Q: The target is a DDE-type integrase/transposase/recombinase from Bacilli, and the sequence here may be only one domain of it. The binder is a 71-residue minibinder. Here are both chains.
Target: KKFKPGYSLSDHINRKNLIQTEPTKKNKVWSTDITYIPTQQGRDYLSTIMDRYTKKVIAWDLGKRMTVELVQKTLNKAIKSQDYPEAVILHSDQGSQYTSLEYEELLKYYGMTHSFSR
Starting binder: MTEEEEIAAAREEYAEIIDGIIERRGLPQDPELRRIAANIFAAVARKGEVSPEQAEEIVDGGLEIYRRKRQ

The predicted pose of the binder on its target:
């Protein structure tokens, strides 16, 4: 009927920032993002996951492109490195790699909750 | 110390760690490998603390990128 450009699928998914206060112990809130790495070959991308309590980088990976596969590999490494913790909140931006169905399904598989920056 | 001085000191420390790993493991002593590994190290270290095990993995990542250049 009427076009509703302000009510996209992203509004339906209810992407909220769930981090009201900093966590009080490890493996409660993790942050993830992608950073550009300059090389003489051009560019590579660094995906990182950091624990907001310990301030330690618990996993990272490199790729030629900002893909869902890159961030999935990083998440798998983080989960394994922390011996499969439960109920972790993952905080990310709304980049397409993080909002993909594939990434959301992986978070659900690990029992994680997805928090989004604005 | 100023923030600039702290960053410069950290970069020198990263270089020493990387050089030690390269020498210990008999990896190529090519400045390009050092540069790539240092860039990765700096990017990871800006996100959080880096462990000795992660420093080894960073050099591995740098080596992988370095070897792609040869194709």
């Amino acid at each position: 009927k009427k076009f509703k450009p302000g009510y996209s699928l992203s509004d339906h998914i209810n992407r909220k920032n769930l981090i009201q206060t900093e966590p009080t112990k490890k493996n409660k809130v993790w942050s993830t993002d992608i950073t550009y790495i300059p090389t003489q070959q051009g560019r590579d991308y660094l995906s990182t996951i950091m624990d907001r309590y310990t301030k330690k980088v618990i996993a990272w990976d490199l790729g030629k492109r900002m893909t869902v596969e890159l961030v999935q590999k990083t998440l798998n490494k983080a989960i394994k490195s922390q011996d499969y913790p439960e109920a972790v909140i993952l905080h990310s931006d709304q980049g397409s790699q993080y909002t993909s169905l594939e990434y959301e399904e992986l978070l659900k598989y690990y029992g994680m909750t997805h928090s989004f920056s604005r | 110390m100023t923030e600039e001085e702290e960053i410069a000191a950290a970069r020198e420390e990263y270089a020493e760690i990387i050089d030690g790993i390269i020498e210990r493991r008999g990896l190529p002593q090519d400045p390009e490998l050092r540069r790539i590994a240092a860039n990765i190290f700096a990017a990871v270290a800006r996100k959080g603390e880096v462990s000795p095990e992660q420093a080894e993995e960073i050099v591995d990542g740098g080596l992988e990128i370095y070897r792609r250049k040869r194709q």
How does the starting design sit on the target?

A: In the model, the binder is a small bundle of three helices, and helices 2 and 3 do the touching. They lie across a patch of target strands and nearby loops. From helix 2, I40 rests on the target's I37 and L62, V44 meets L46, V57 and W60, and K47 forms a salt bridge with D33 and a hydrogen bond with T35. N39 and E32 sit near P38 and Q40. In the loop that follows, the backbone of E49 bonds to the backbone of K55. From helix 3, Q54 bonds to the backbone of V57, E57 and I58 lie against W60, I65 touches T39 and D44, R68 pairs with D44, and K69 rests on Q41.

Q: How far can we trust all this?

A: The structures and the binding outcomes are both computed, the latter from scores of modelled interfaces, and nothing here is measured. Each variant is compared with the parent, the best design so far.

Q: Start with N to D at position 39, on helix 2. N39's side chain bonds to the backbone of the target's P38. Is the swap likely to make the binder stickier?

A: No, likely unchanged, so the starting design remains the parent. D39 loses the bond to P38 and only grazes the target's I37. E32 also loses its contact with Q40, while the backbone of E49 gains a bond to that of V57. The gain may offset the losses, which would suggest that the N39 bond is not essential.

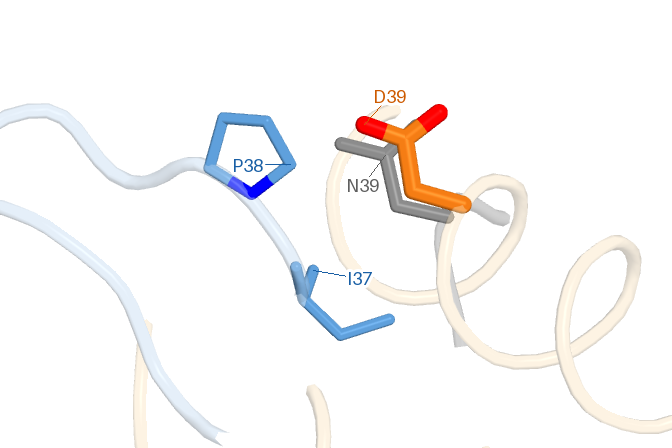
Close-up of N to D at position 39, with the old side chain in gray, the new one in orange and the target's I37 and P38 in blue. Only one of the repeated predictions is pictured each time, with dashes for its possible hydrogen bonds; the description keeps to bonds found in a majority of the models.

Q: Next, E to D at position 49, in the loop after helix 2. E49 holds the target's K55 backbone to backbone. Does the swap hurt or help binding?

A: Neither, by prediction, and the parent stays. D49 keeps the same bond to K55. That makes sense, because the bond belongs to the backbone, and the swap only shortens an acidic side chain.

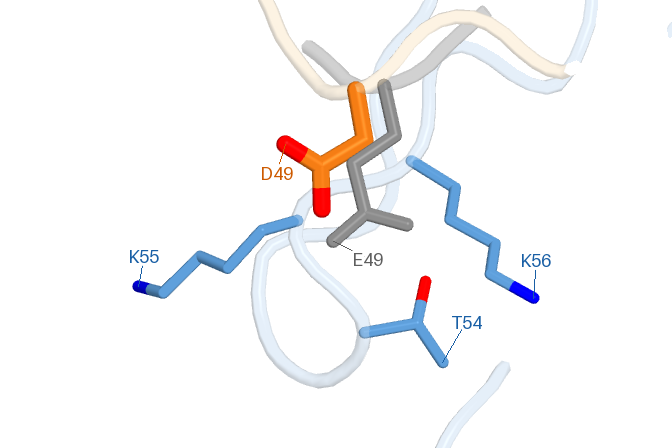
Close-up of E to D at position 49, near the target's T54, K55 and K56.

Q: Now a pair: I to R at position 40 on helix 2, and R to S at position 68 on helix 3. I40 lies on the target's I37 and L62. R68 pairs with D44 and rests along K64, despite the like charge. Does this variant bind more or less avidly than the parent?

A: Far less avidly, according to the prediction, so the parent stays. The model no longer settles on a dependable placement for the binder, so there are no new contacts to read. One swap puts a charge where a greasy side chain met I37 and L62, and the other removes the partner of D44. Either could plausibly do harm, but the pair can't say which matters more.

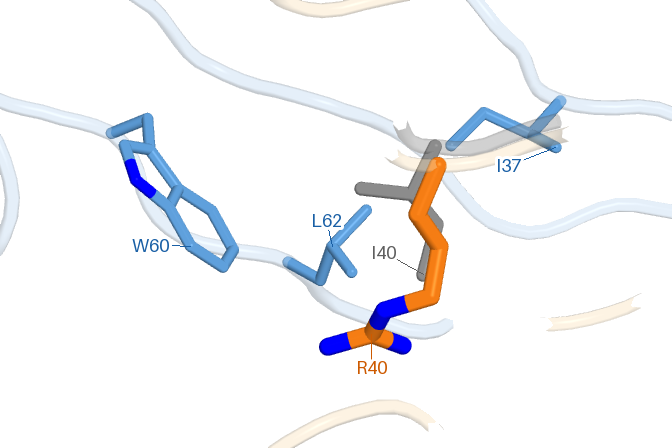
Close-up of I to R at position 40, near the target's I37, W60 and L62.

Q: Y to F at position 66, on helix 3, removes only a hydroxyl. Y66 has no steady contact with the target. Is the variant likely to gain or lose affinity?

A: Likely neither; affinity probably holds, and the parent is unchanged. F66 has no steady contact either, so a neutral result is what the model's contacts would suggest.

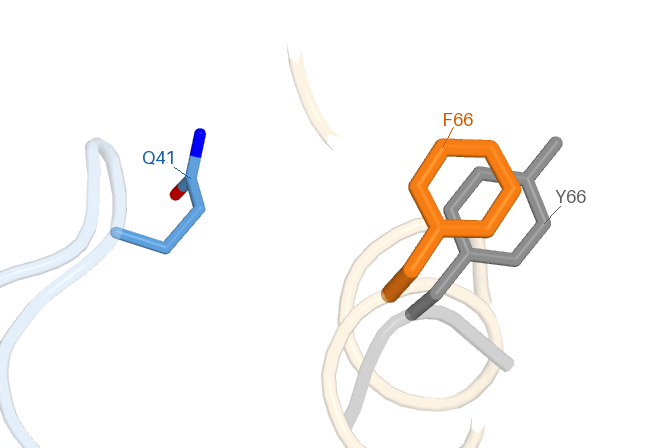
Close-up of Y to F at position 66, near the target's Q41.

Q: Back to helix 2, with V to A at position 44. V44 sits against the target's L46, V57 and W60. After the swap, does the binder bind more or less avidly?

A: Much more avidly, it seems from the prediction, and this variant becomes the parent. Yet A44 makes less contact than V44 did, only brushing L46 and V57. Elsewhere, E49's backbone now bonds to V57's as well as K55's. Perhaps the smaller side chain relieves crowding and lets the surroundings settle better, though the contacts alone don't prove it.

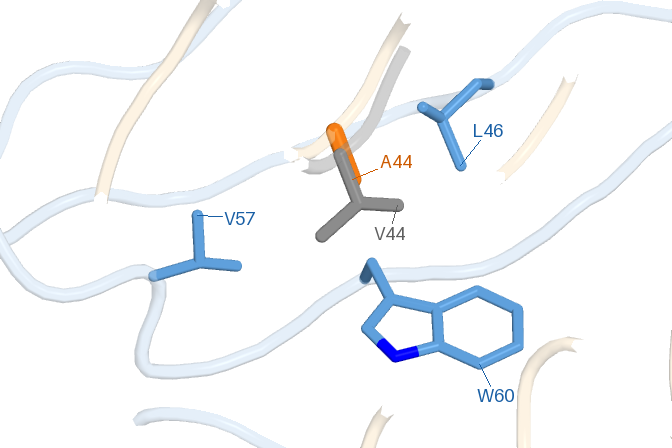
Close-up of V to A at position 44, near the target's L46, V57 and W60.

Q: With A44 in place, consider I to F at position 65, on helix 3. I65 touches the target's T39 and D44. Is the swap harmful or helpful to the complex?

A: Harmful, and by a wide margin, in the prediction. The parent stays. The model finds no placement it can stand behind, so F65 has no contacts worth reading. A likely reason is size: the aromatic ring is bulkier than isoleucine and may not fit here.

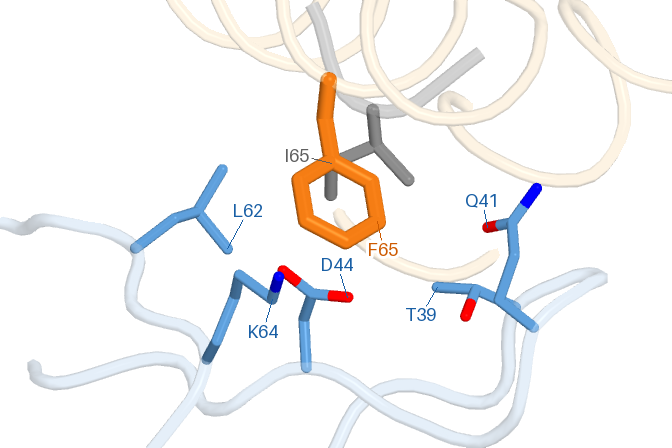
Close-up of I to F at position 65, with the variant laid onto the earlier design's pose, near the target's T39, Q41, D44, L62 and K64.

Q: Another pair: K to R at position 47 on helix 2, and I to L at position 65 on helix 3. K47 forms a salt bridge with the target's D33 and lies against T48, while I65 touches T39 and D44. Is this likely to make the binder stickier?

A: No, likely far less sticky, and the parent stays. R47 keeps the salt bridge with D33 and the contact with T48. L65 still meets D44 but loses T39. The lost contact at position 65 may contribute, but the two swaps come together, so neither can take the blame alone.

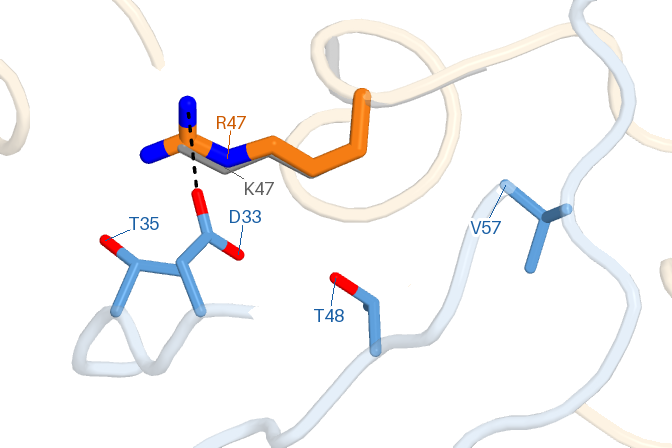
Close-up of K to R at position 47, near the target's D33, T35, T48 and V57.

Q: Then take I to L at position 65 by itself, with K47 left alone. I65 still touches the target's T39 and D44. Does it hurt or help?

A: It hurts, by prediction, though less severely than the pair did, and the parent stays. L65 again keeps D44 and loses T39. Leucine is as greasy as isoleucine and the same size, so side-chain shape probably matters here. The comparison also hints that R47 adds harm of its own in the pair, even with its salt bridge intact.

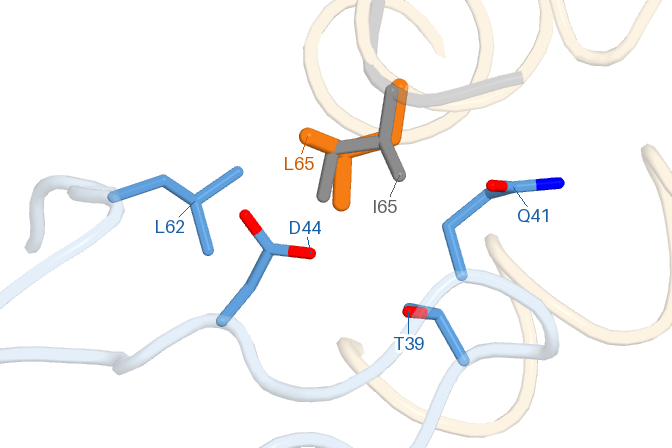
Close-up of I to L at position 65, near the target's T39, Q41, D44 and L62.

Q: Two swaps on helix 3: I to K at position 58, and K to R at position 69. I58 lies on the target's W60, and K69 on Q41. Does the variant bind more or less avidly than the parent?

A: Far less avidly, the prediction says, so the parent carries on. The modelled placement is too uncertain to give either new residue reliable contacts. Putting a charge where a greasy residue met W60 is a plausible cause, while K69R keeps the positive charge. Still, the pair doesn't separate them.

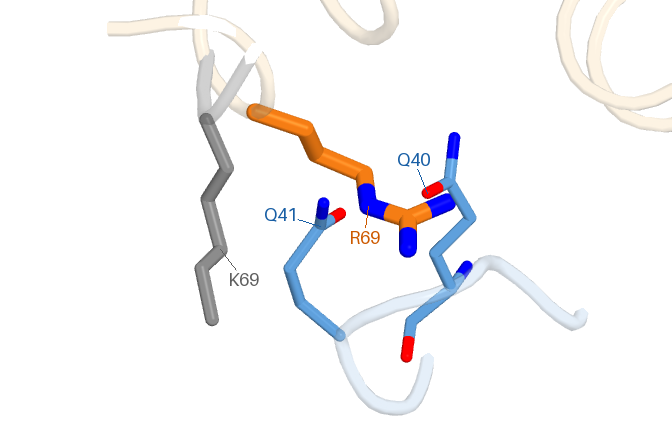
Close-up of K to R at position 69, with the variant laid onto the earlier design's pose, near the target's Q40 and Q41.

Q: What about I to T at position 58 alone? I58 is the residue on the target's W60. Is the variant likely to gain or lose affinity?

A: Likely to lose affinity, so the parent stays. T58 still reaches W60, and there are gains nearby: I40 touches W60, V50 touches V57, and K69 bonds to Q40. But I40 lets go of I37. Threonine is smaller and more polar than isoleucine, so it probably makes a poorer partner for a large aromatic residue.

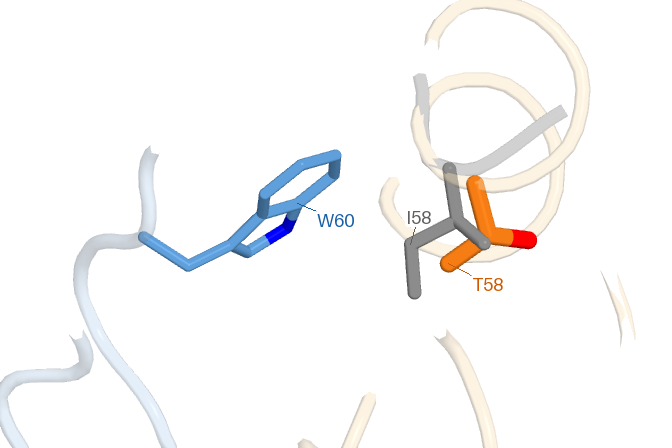
Close-up of I to T at position 58, near the target's W60.

Q: Return to helix 2 for K to Y at position 47. K47 has its salt bridge with the target's D33 and its contact with T48. Does the swap make binding more or less avid?

A: Less avid, it seems from the prediction, and the parent stays. On paper Y47 looks busy: it bonds to the backbone of S31 and T32 and touches S31, T32, D33, T48 and M50. It does give up the salt bridge, and its rigid ring may suit the site poorly. More contacts don't guarantee a better predicted interface.

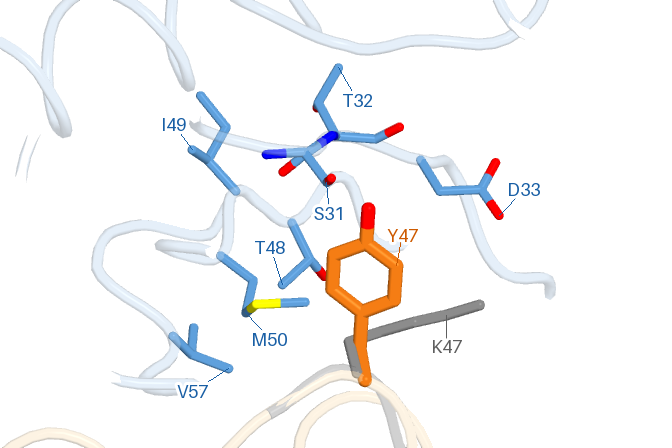
Close-up of K to Y at position 47, near the target's S31, T32, D33, T48, I49, M50 and V57.

Q: Now E to G at position 3, on helix 1, together with Y to M at position 66, on helix 3. E3 has no steady contact with the target, and Y66 only grazes Q40. Harmful or helpful?

A: Harmful, by prediction, and the parent stays. Neither G3 nor M66 has a steady contact with the target, so the interface doesn't explain the loss. Glycine tends to loosen helices, which may be part of it, but the two swaps aren't separated.

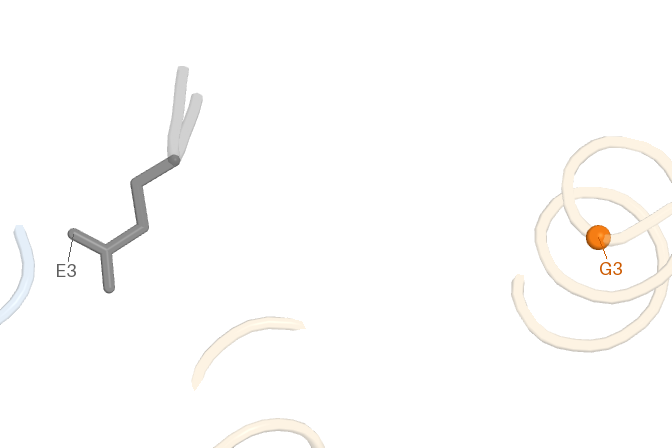
Close-up of E to G at position 3, with the old binder laid onto the new pose and no target residue close enough to be drawn.

Q: Q to L at position 54, at the helix 3 side of the interface. Q54's side chain bonds to the backbone of the target's V57. Is the swap likely to make the binder stickier?

A: No, likely less sticky, so the parent stays. L54 touches V57 and W60, but it can't form the hydrogen bond. The added greasy contact apparently doesn't make up for the lost polar one.

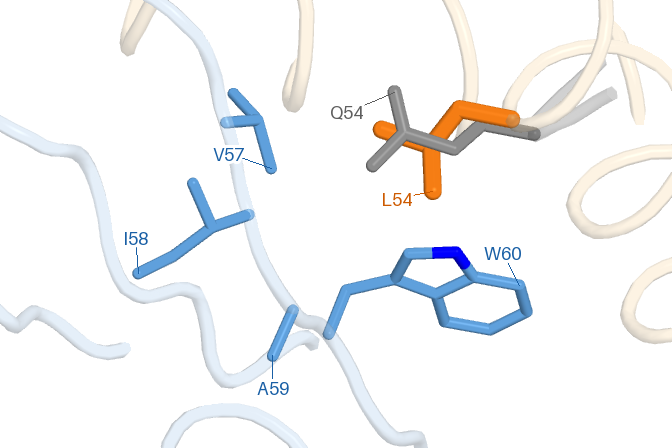
Close-up of Q to L at position 54, near the target's V57, I58, A59 and W60.

Q: K to M at position 47 on helix 2, along with R to A at position 70 on helix 3. K47 has the salt bridge with the target's D33 and touches T48, while R70 has no steady contact. Does this hurt or help?

A: It helps, by prediction, and the variant becomes the new parent. M47 gives up the salt bridge but lies along S31, T32, D33, T48 and M50. A70 touches nothing steadily, just like R70. Methionine is greasy and flexible, which may let it follow this surface better than tyrosine's ring. Still, the swaps arrive together, so the credit can't be assigned with certainty.

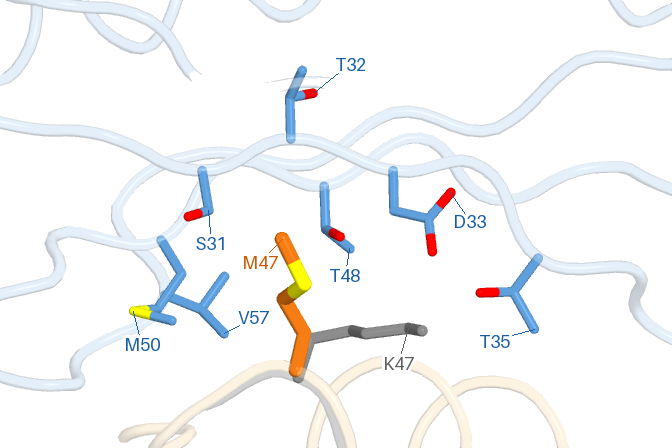
Close-up of K to M at position 47, near the target's S31, T32, D33, T35, T48, M50 and V57.

Q: The parent now carries A44, M47 and A70. Try A to D at position 44. A44 lightly touches the target's L46, T48 and V57. More or less avid than the parent?

A: Far less avid, in the prediction, and the parent stays. The model loses any dependable placement, so D44 on the binder has no readable contacts. A charged side chain facing mostly greasy neighbors is the likely problem.

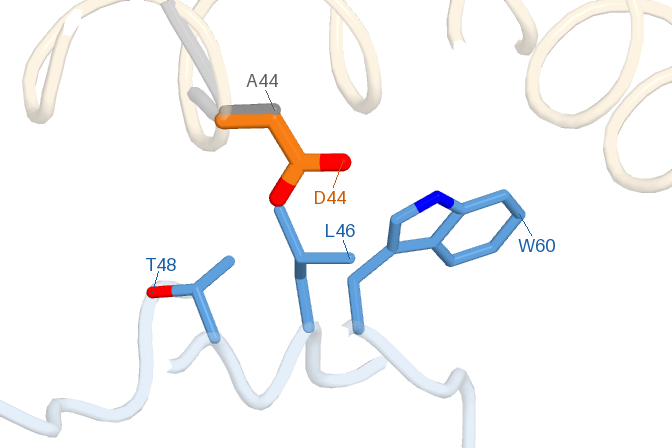
Close-up of A to D at position 44, with the variant laid onto the earlier design's pose, near the target's L46, T48 and W60.

Q: Position 54 again, this time Q to R. Q54 still bonds to the backbone of the target's V57. Is the variant likely to gain or lose affinity?

A: Likely to lose a great deal of affinity, so the parent stays. Surprisingly, R54 keeps the bond to V57's backbone, adds one to I58's, and touches I58. The contacts therefore don't explain the drop. The longer, charged side chain may carry a cost that they don't show.

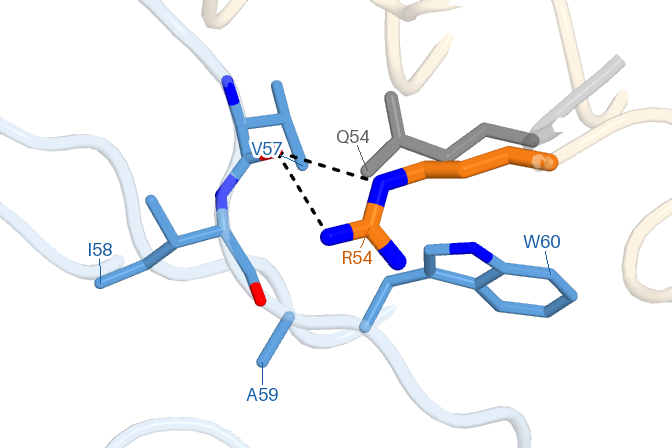
Close-up of Q to R at position 54, near the target's V57, I58, A59 and W60.

Q: And position 58 again, now I to M. I58 lies on the target's W60. Does the binder bind more or less avidly afterwards?

A: More avidly, it seems from the prediction, and this variant becomes the parent. M58 stays on W60, so the listed contact is the same. Methionine keeps the greasy character that threonine partly gives up, and its flexibility may help it settle against the aromatic ring.

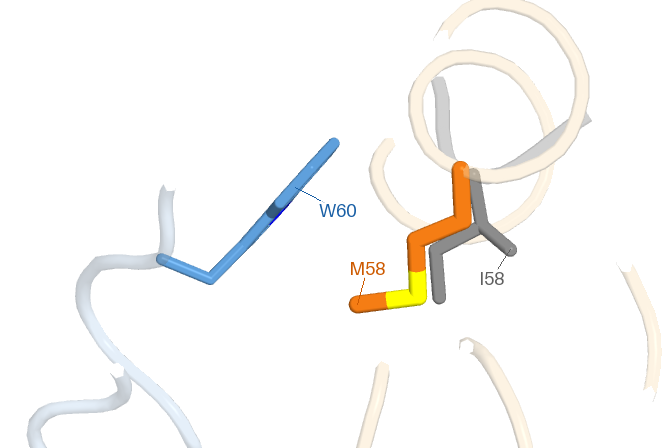
Close-up of I to M at position 58, near the target's W60.

Q: Next door, E to Q at position 57 removes a negative charge. E57 also rests on the target's W60. Harmful or helpful?

A: Neither; roughly neutral by prediction, and the parent stays. Q57 keeps the contact with W60. The two side chains are similar in size, and the charge apparently matters little here.

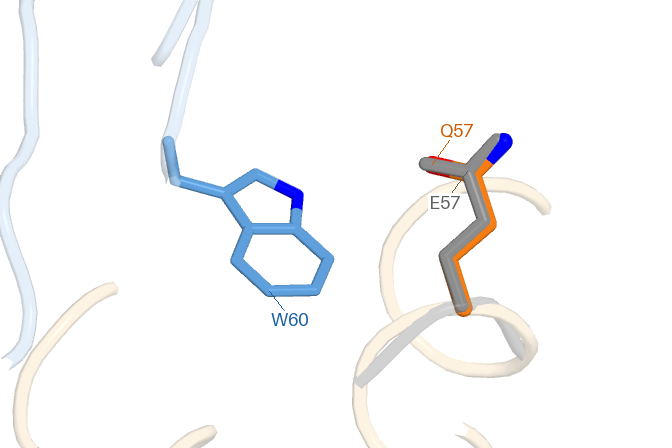
Close-up of E to Q at position 57, near the target's W60.

Q: A to S at position 43, on helix 2. A43 sits against the target's T35. Is the swap likely to make the binder stickier?

A: No, likely unchanged, so the parent keeps its place. S43 makes only light contact with T35, I37 and L46, while R35 on the binder gains a bond to P38's backbone. The small added hydroxyl seems to be tolerated without bringing a benefit.

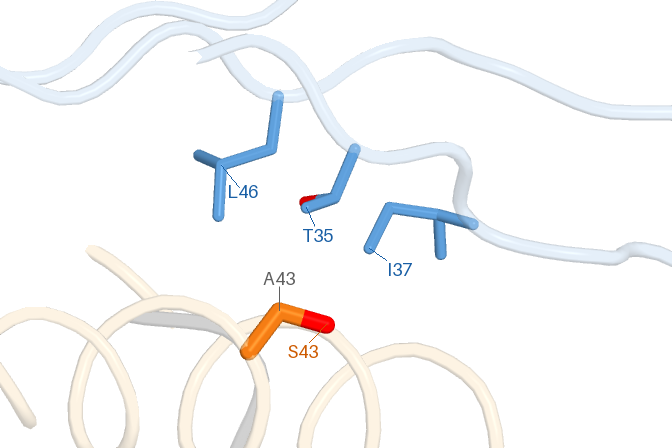
Close-up of A to S at position 43, near the target's T35, I37 and L46.

Q: So which design comes out on top, and how does it differ from the start?

A: The best is the parent carrying V44A, K47M, R70A and I58M. It is predicted to be far better than the starting design, with a confidently modelled interface.
Final binder: MTEEEEIAAAREEYAEIIDGIIERRGLPQDPELRRIAANIFAAAARMGEVSPEQAEEMVDGGLEIYRRKAQ

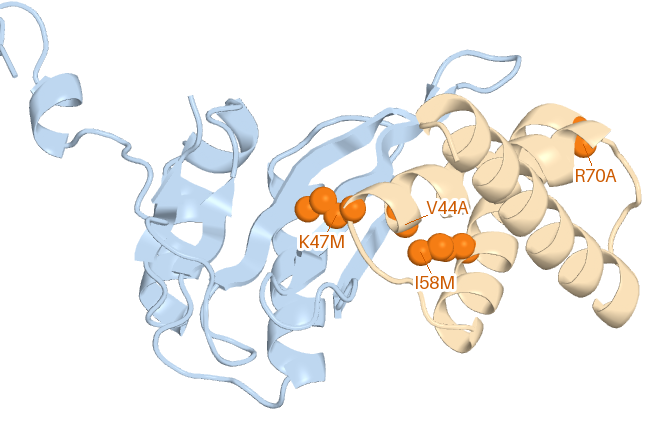
The whole final complex, with the target in pale blue, the binder in pale orange and the side chains that differ from the start as orange spheres.

Q: What does this target want from a binder, then?

A: The predictions favor a mostly greasy contact surface with a few well-placed polar bonds. On helix 2, keep I40 on the target's I37 and L62; arginine there fails, though only alongside the loss of R68. Position 44 wants something small and uncharged: alanine beats valine, and aspartate does badly. Position 47 seems to favor flexible methionine over lysine or tyrosine, with the caveat that R70A comes along with it.

On helix 3, position 58 wants a greasy, flexible side chain against W60. Methionine does best, threonine is worse, and lysine fares badly in a pair. Position 65 favors isoleucine over leucine or phenylalanine. Position 54 favors glutamine, since neither leucine's greasy contact nor arginine's extra bond makes up for replacing it. R68 is worth keeping for its salt bridge with D44, although no variant tests it alone.

Positions 39, 43, 49, 57 and 66 tolerate the mild swaps tried singly, so they offer some freedom. Above all, avoid putting charge into the greasy contacts, and don't judge a swap by its number of contacts alone.